User: The target is a bacterial DUF4248 domain-containing protein.

Target sequence: MENSLNQNKVWGWGELALMYFPNISQKSATMQLLKWIRVSDELVGQLEKSGWHPGKKYLTPRQKDYIVGHLGEP

Starting nanobody, numbered sequentially along the chain: QVQLVETGGGLVQAGGSLRLSCATSGFTFSRYAMGWYRQAPGKERELVASIFPSGATYYADSVKGRFTISRDNAKNTISLEMNSLKPDDTAVYYCNIASGRGTDEANWGQGTQVTVSS

In silico complex, binder last:
């Protein structure tokens, strides 16, 4: 079930990380998601240009879409 | 339903090479990160490499520079080229969706045994 009703939702950074890595702590999930983001210079650039950086607690819908577009569905 | 079939394992001497293949079906392959995992006796299954829809790859530190993951979206397959194999690489290797709910379910295939002798 994909929650298309949530496409414009503001996502918690930790919330998204736990969707990618549900079986580990939120701290570990955010560290691992950041490692995955960093394999793509393009993705890092898109996030930085849109105002996101490590330490931000929330993602805009566009920032979430950049992540999902590059890394795939969680 | 998700099906994952691993092939290509075998017995090799240290320093040797193998190429694993994974045939997949039952999901929209191109939308997901795919990964290779391995499980040695008495250990937990661990992620070895991932390949993302964007084409970018991630490798565990223990295999960087030795393993190469690739995907073919037209054939719904992923592969793992393993070079400079070490006895510590001995494990059953599995492919799966590399994120989220894929790793928590009975999606796992039988795996393919890789044994590296010294």
């Amino acid at each position: 079930m994909e929650n298309s009703l949530n496409q414009n939702k503001v996502w918690g950074w930790g919330e998204l990380a736990l969707m990618y890595f549900p079986n580990i702590s939120q701290k570990s999930a955010t560290m691992q998601l950041l490692k995955w983001i960093r394999v793509s210079d393009e993705l890092v650039g898109q996030l930085e240009k849109s105002g996101w950086h490590p330490g931000k607690k929330y993602l805009t819908p566009r920032q979430k879409d950049y992540i999902v577009g590059h890394l795939g569905e969680p | 339903q998700v099906q994952l079939v691993e092939t290509g394992g075998g017995l090799v001497q240290a320093g040797g090479s193998l190429r694993l293949s994974c045939a997949t079906s039952g999901f929209t392959f191109s939308r997901y990160a795919m990964g290779w995992y391995r499980q040695a006796p008495g250990k937990e299954r661990e992620l070895v490499a991932s390949i993302f829809p964007s084409g970018a790859t991630y490798y565990a530190d223990s295999v960087k520079g030795r393993f190469t993951i690739s995907r073919d979206n037209a054939k719904n397959t992923i592969s793992l080229e393993m070079n400079s194999l070490k006895p510590d690489d001995t494990a059953v290797y599995y492919c799966n969706i590399a994120s989220g709910r894929g790793t928590d379910e009975a999606n796992w295939g039988q795996g393919t045994q890789v044994t590296v002798s010294s």

Every structure and binding effect discussed here is inferred by computation, not observed in an experiment.

Could you estimate whether the nanobody substitution G100Q strengthens, weakens or preserves binding?

Expert: It weakens binding greatly, by this estimate. G100, in CDR3, makes a backbone hydrogen bond with target Y20. Glutamine keeps it and adds contact with target P22, so lost contacts do not explain the drop. The loop may need glycine's small size or backbone freedom.

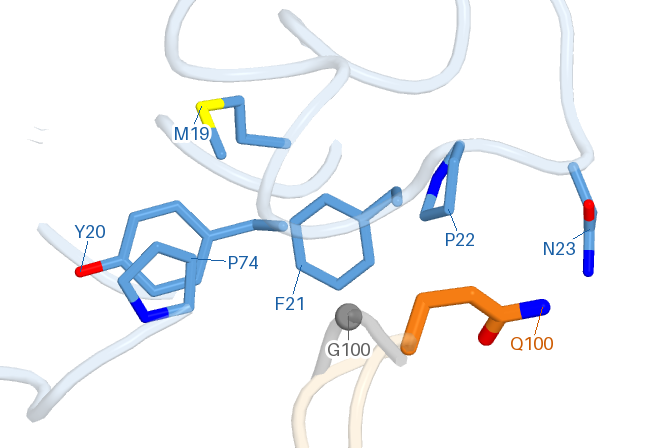
G100Q near target M19, Y20 and P22, with the old side chain gray, the new one orange and target residues blue. These views use one predicted model apiece and draw its polar contacts as dashes; a bond that most other predictions lack is treated as absent in the text.

User: Is the A33S+F52L+S54N mutant worse at binding than the parent sequence?

Expert: Yes, it is predicted to be far worse. In the parent, CDR1's A33 grazes target L71 and G72. In CDR2, F52 rests against target W36, V39 and L71, while S54 hydrogen-bonds to the backbone of target H70. The mutant has no reliable pose, and no single substitution can be blamed.

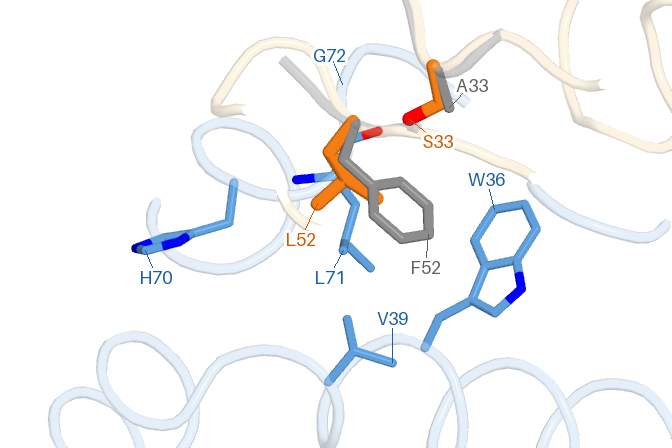
F52L and A33S laid onto the parent's pose, near target W36, V39 and L71.

User: Does S99D leave affinity intact?

Expert: No, predicted affinity drops sharply. S99, in CDR3, touches target Y20 and P74 and hydrogen-bonds to the backbone of target E73. Aspartate keeps only the P74 contact. It probably suffers from lacking serine's hydroxyl donor and from bringing negative charge close to E73.

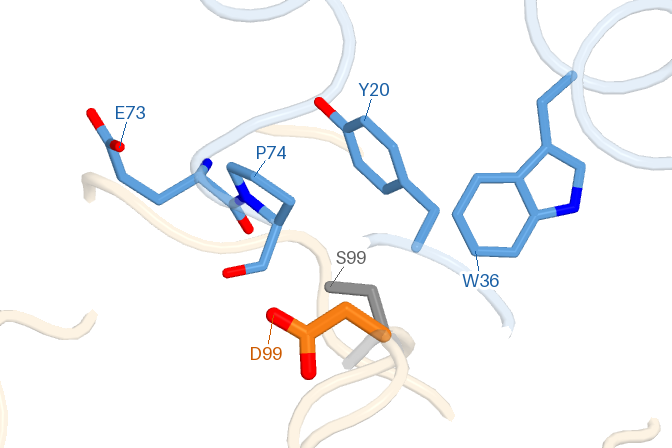
S99D with target Y20, E73 and P74.

User: True or false: F52L alone changes binding very little.

Expert: False; modelled binding deteriorates badly. Leucine still reaches target W36 and L71 but loses V39. The binder's A33 gains contact with W36, while its S54 loses hold of target H70, hydrogen bonds included. The broad phenylalanine ring seems both to fill this hydrophobic patch and to position the neighboring loop residues.

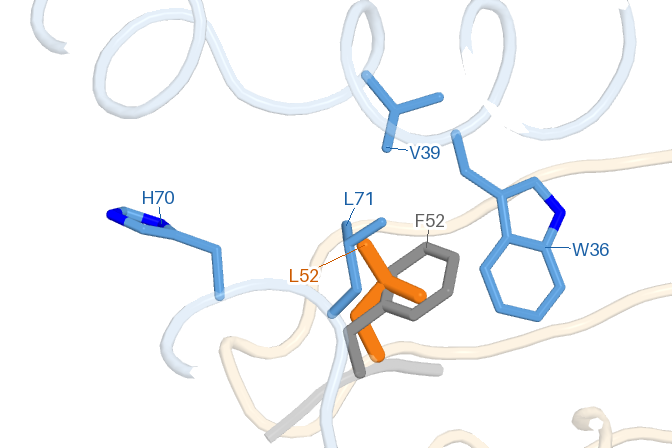
F52L with target W36, V39, H70 and L71.

User: Would you expect A33Y+F52M to strengthen, weaken or preserve binding?

Expert: I would expect much weaker binding. Y33 reaches target W36 and L71, while M52 leaves W36 and lies against target V39, S40, H70 and L71. The binder's S54 loses its backbone-to-backbone hydrogen bond with H70. An aromatic ring at 33 apparently cannot replace the one at 52, though the two effects are not separable.

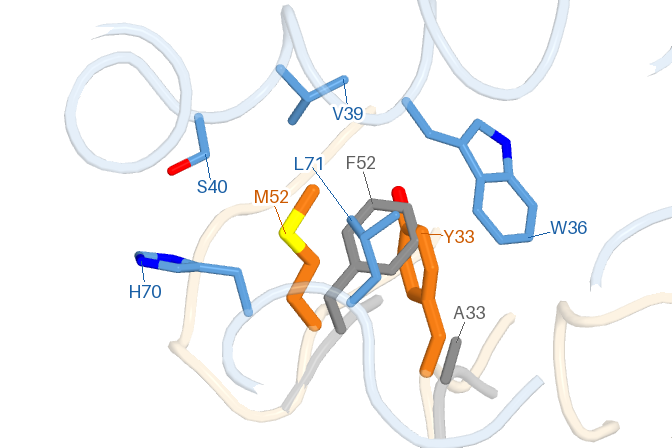
F52M and A33Y with target W36, V39, H70 and L71.

User: Is S50T+T103S a worse binder than the parent sequence?

Expert: No, it is predicted to be better. In CDR2, S50 only brushes target W36, and T50 has no stable contact. In CDR3, position 103 goes from skimming target N23 to skimming P22 as well. Contact with target W36 passes from the binder's Y58 to its A33. These small shifts do not clearly explain the gain or single out either substitution. Both carry forward into the new parent sequence.

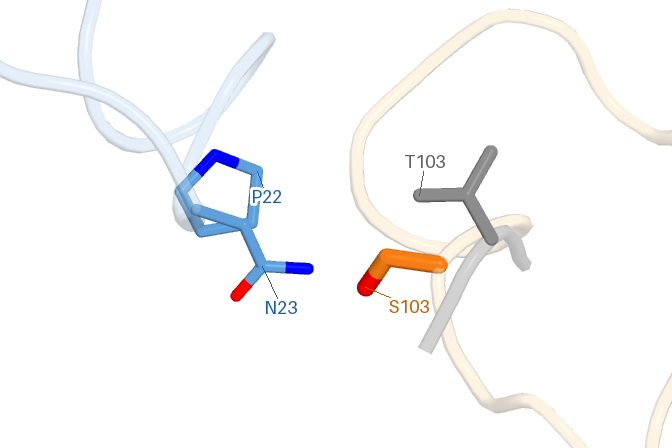
T103S with target P22 and N23.

User: Does affinity survive G100S?

Expert: No, computed affinity falls steeply. Serine retains the backbone bond with target Y20, adds a hydrogen bond to the backbone of target M19 and touches P22, while the binder's A33 loses target W36. As with glutamine, extra contacts do not help, suggesting that a side chain here crowds or strains the loop.

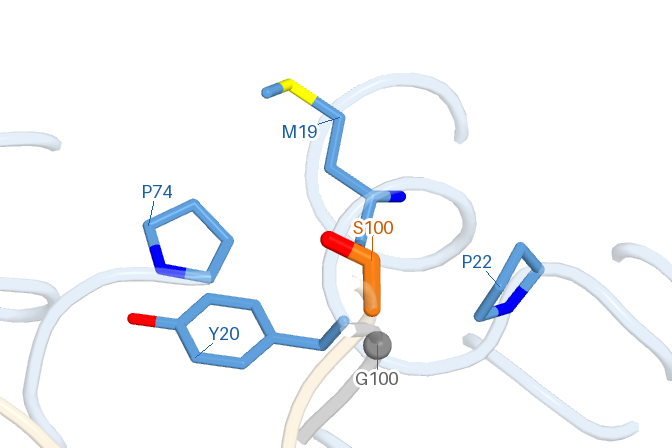
G100S with target M19, Y20 and P22.

User: True or false: Y32D+R101D makes little difference to binding.

Expert: False; predicted binding is far poorer. Y32, in CDR1, lies against target E73, and R101, in CDR3, grazes target P74. Neither aspartate holds a contact, and the nanobody adopts a different pose. Added negative charge near the target's acidic E73 and chain end is a plausible cause.

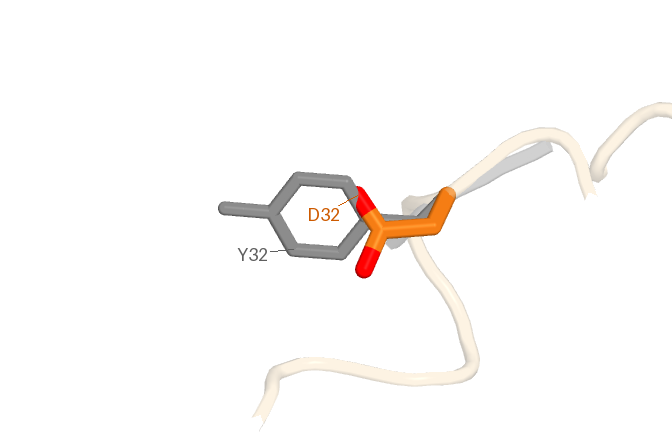
Y32D, with the old binder laid onto the new pose and no target residue close enough to draw.

User: What is your estimate for A33P: stronger, weaker or unchanged binding?

Expert: Stronger, by this estimate. Position 33 trades contact with target W36 for target G72. The binder's T50 and Y58 now meet W36, and its G100 gains a backbone hydrogen bond with target M19. Proline may stiffen CDR1 in a shape that seats the other loops well. A33P joins the parent sequence.

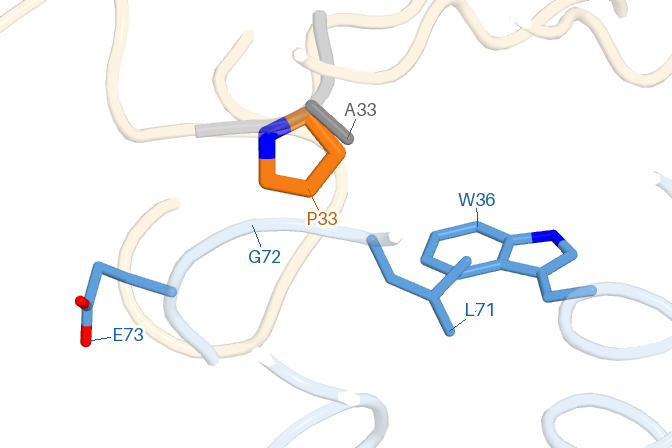
A33P with target W36, L71 and G72.

User: Does R31N+F52Y+R101V bind worse than the parent sequence?

Expert: Yes, far worse in the prediction, with no dependable pose. In the parent, CDR1's R31 makes a backbone hydrogen bond and a salt bridge with target E73, and R101 just reaches target P74. Asparagine cannot form that salt bridge, and tyrosine brings a hydroxyl to F52's hydrophobic patch. Either could matter, as could losing R101.

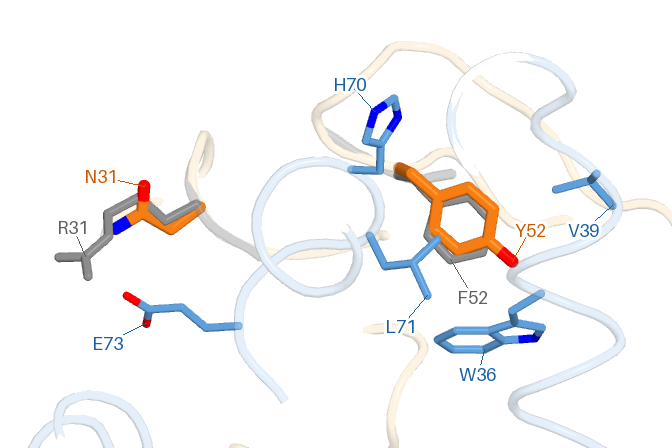
F52Y and R31N with target W36, V39, L71 and E73.

User: Does Y58D leave affinity intact?

Expert: Yes, predicted affinity is about the same. Y58, in CDR2, leans on target K35, W36 and V39. Aspartate gives up W36, keeps V39 and forms a salt bridge with K35, while the binder's G100 loses its bond to target M19. Charge pairing seems to offset the lost ring. The parent sequence keeps Y58.

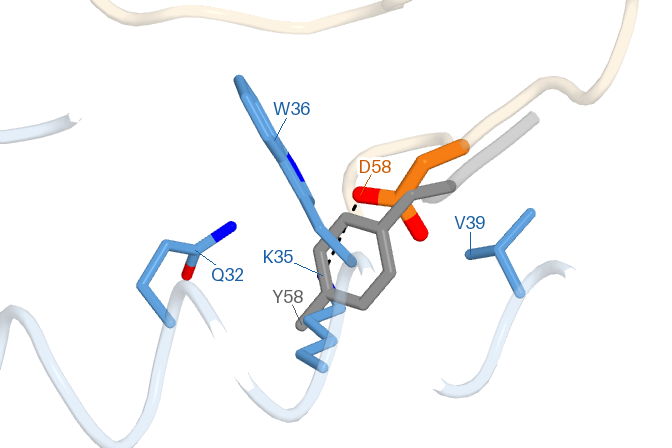
Y58D with target K35, W36 and V39.

User: True or false: P33L+Y58K+S103T hardly affects binding.

Expert: False; computed binding deteriorates severely, and no trustworthy pose emerges. The mutant gives up the proline beside target G72 and puts a lysine where it could repel target K35. Position 103 has only glancing contact with target P22 and N23, so the other substitutions are likelier causes, though none is isolated.

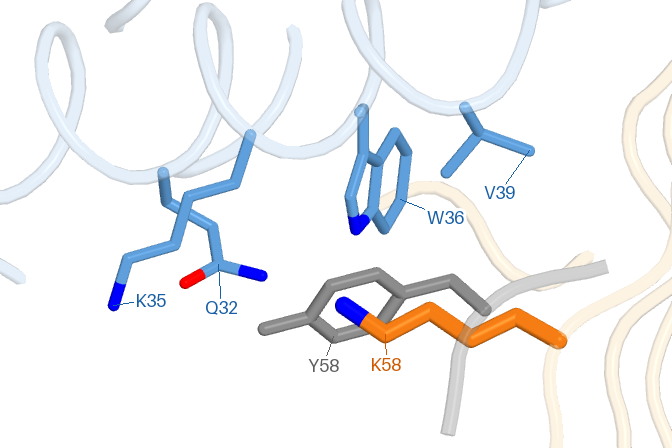
Y58K with target K35, W36 and V39.

User: By your estimate, does Y32D+Y58M strengthen, weaken or preserve binding?

Expert: It weakens predicted binding greatly. M58 keeps tyrosine's contacts with target K35, W36 and V39, but D32 only grazes target E73, where Y32 sat snugly. The binder's R101 gains a hydrogen bond to target P74's backbone, while T50 loses target W36 and G100 loses target M19. Y32D now appears in two poor mutants, which suggests, without proving, that an acid beside E73 is costly.

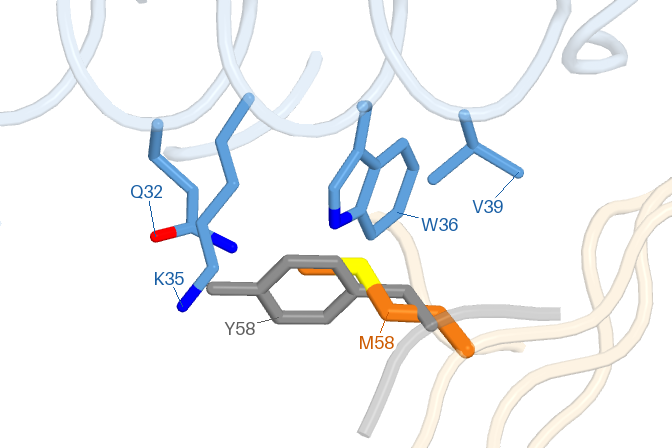
Y58M with target K35, W36 and V39.

User: Is P33K+F52L+S54I worse than the parent sequence?

Expert: Yes, it is expected to bind far worse, and its pose is uncertain. It replaces the proline against target G72, the ring over target W36, V39 and L71, and the serine bonded to target H70's backbone. F52L was damaging alone in an earlier parent, so this says little about the other substitutions.

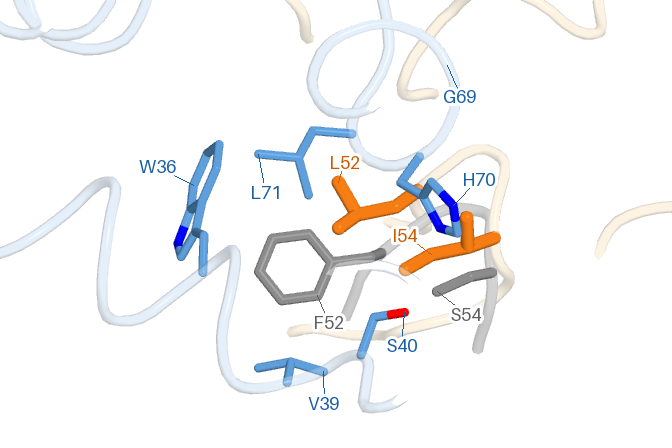
F52L and S54I with target W36, V39, H70 and L71.

User: Is affinity retained with P33R+F52H?

Expert: No, modelled affinity drops a long way, and the pose shifts. R33 contacts target W36 instead of G72. H52 keeps target W36 and L71 and hydrogen-bonds to L71's backbone, but loses V39. The binder's T50 and Y58 both leave W36, and Y58 also leaves target K35, while R101 picks up target P22. Two more polar side chains probably suit this hydrophobic surface poorly.

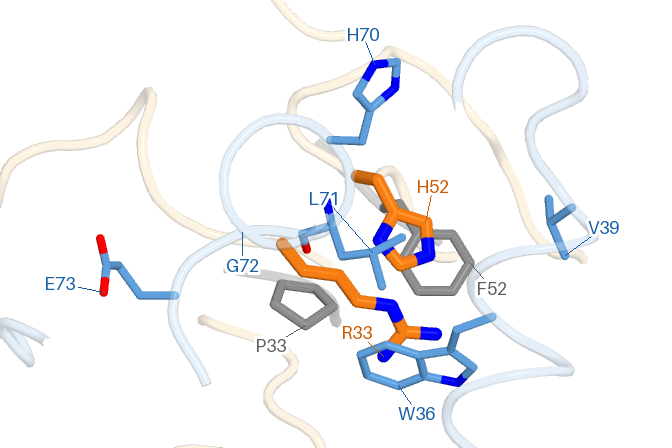
F52H and P33R with target W36, V39, L71 and G72.

User: True or false: T50P+P53T+Y58D changes binding very little.

Expert: False; predicted binding improves. P50 keeps contact with target W36, and D58 again trades W36 for a salt bridge with target K35. In CDR2, T53 retains proline's contacts with target L71 and G72 and adds hydrogen bonds to the backbone of target G69, H70, L71 and G72. Unlike proline, threonine has a backbone NH and a hydroxyl to offer this helix end. The binder's P33 gains target L71, while R31 loses its salt bridge with target E73.

Y58D alone was neutral and T53's bonds are an appealing explanation, but T50P may contribute too. All three enter the parent sequence.

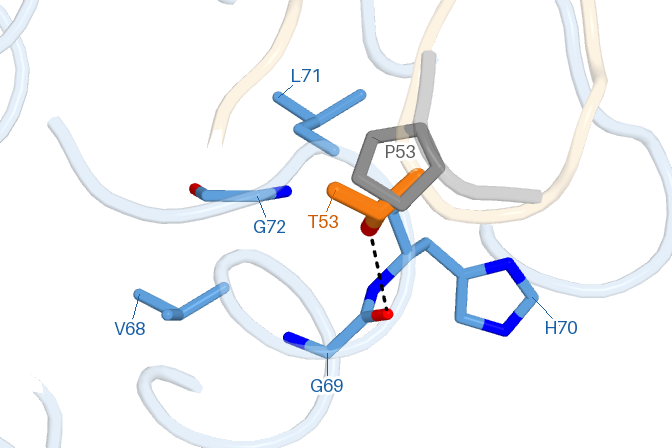
P53T with target G69, H70, L71 and G72.

User: Would you estimate that G100A strengthens, weakens or preserves binding?

Expert: It weakens binding, by this estimate, though the drop is smaller than for glutamine or serine in their parents. Alanine keeps the backbone bond with target Y20 and, like both, adds contact with target P22. Even a methyl group seems to crowd the site or restrict the loop, so glycine stays.

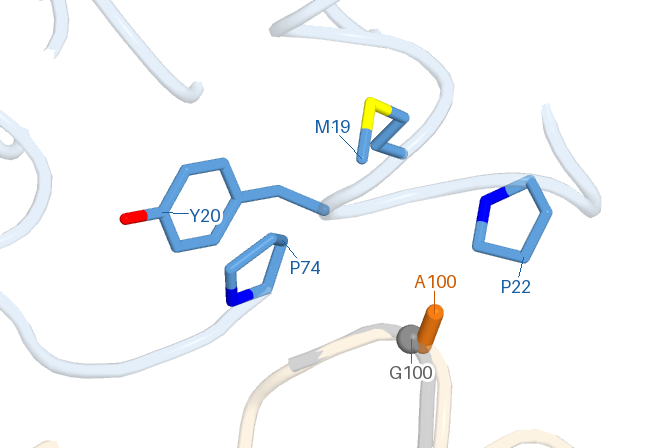
G100A with target M19, Y20 and P22.

User: Which design comes out best, and what does this target want from a binder?

Expert: The best carries A33P+S50P+P53T+Y58D+T103S relative to the start. It is predicted to bind far better, with a confidently modelled interface.

Final sequence: QVQLVETGGGLVQAGGSLRLSCATSGFTFSRYPMGWYRQAPGKERELVAPIFTSGATDYADSVKGRFTISRDNAKNTISLEMNSLKPDDTAVYYCNIASGRGSDEANWGQGTQVTVSS

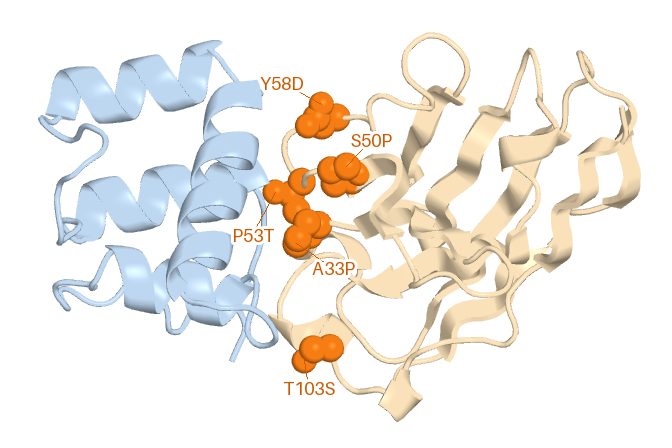
The whole final complex, with the target pale blue, the binder pale orange and side chains that differ from the start as orange spheres.

The predictions favor phenylalanine at binder position 52, covering target W36, V39 and L71, with proline at 33 against L71 and G72. Proline at 50 fits beside W36. They also favor small hydroxyl-bearing residues facing the target's backbone: T53 along G69 to G72, S54 at H70 and S99 at E73. Of these, only S99 is tested alone. Position 100 does best as glycine, bonded to target Y20. Position 58 accepts either tyrosine or an aspartate paired with target K35. R31 and Y32 hold target E73, although R31's salt bridge appears dispensable.

The predictions disfavor a side chain at 100, leucine at 52 and aspartate at 99. On weaker evidence from combined substitutions, they also argue against other replacements for F52, aspartate at 32 or 101, long side chains at 33 and lysine at 58, next to target K35.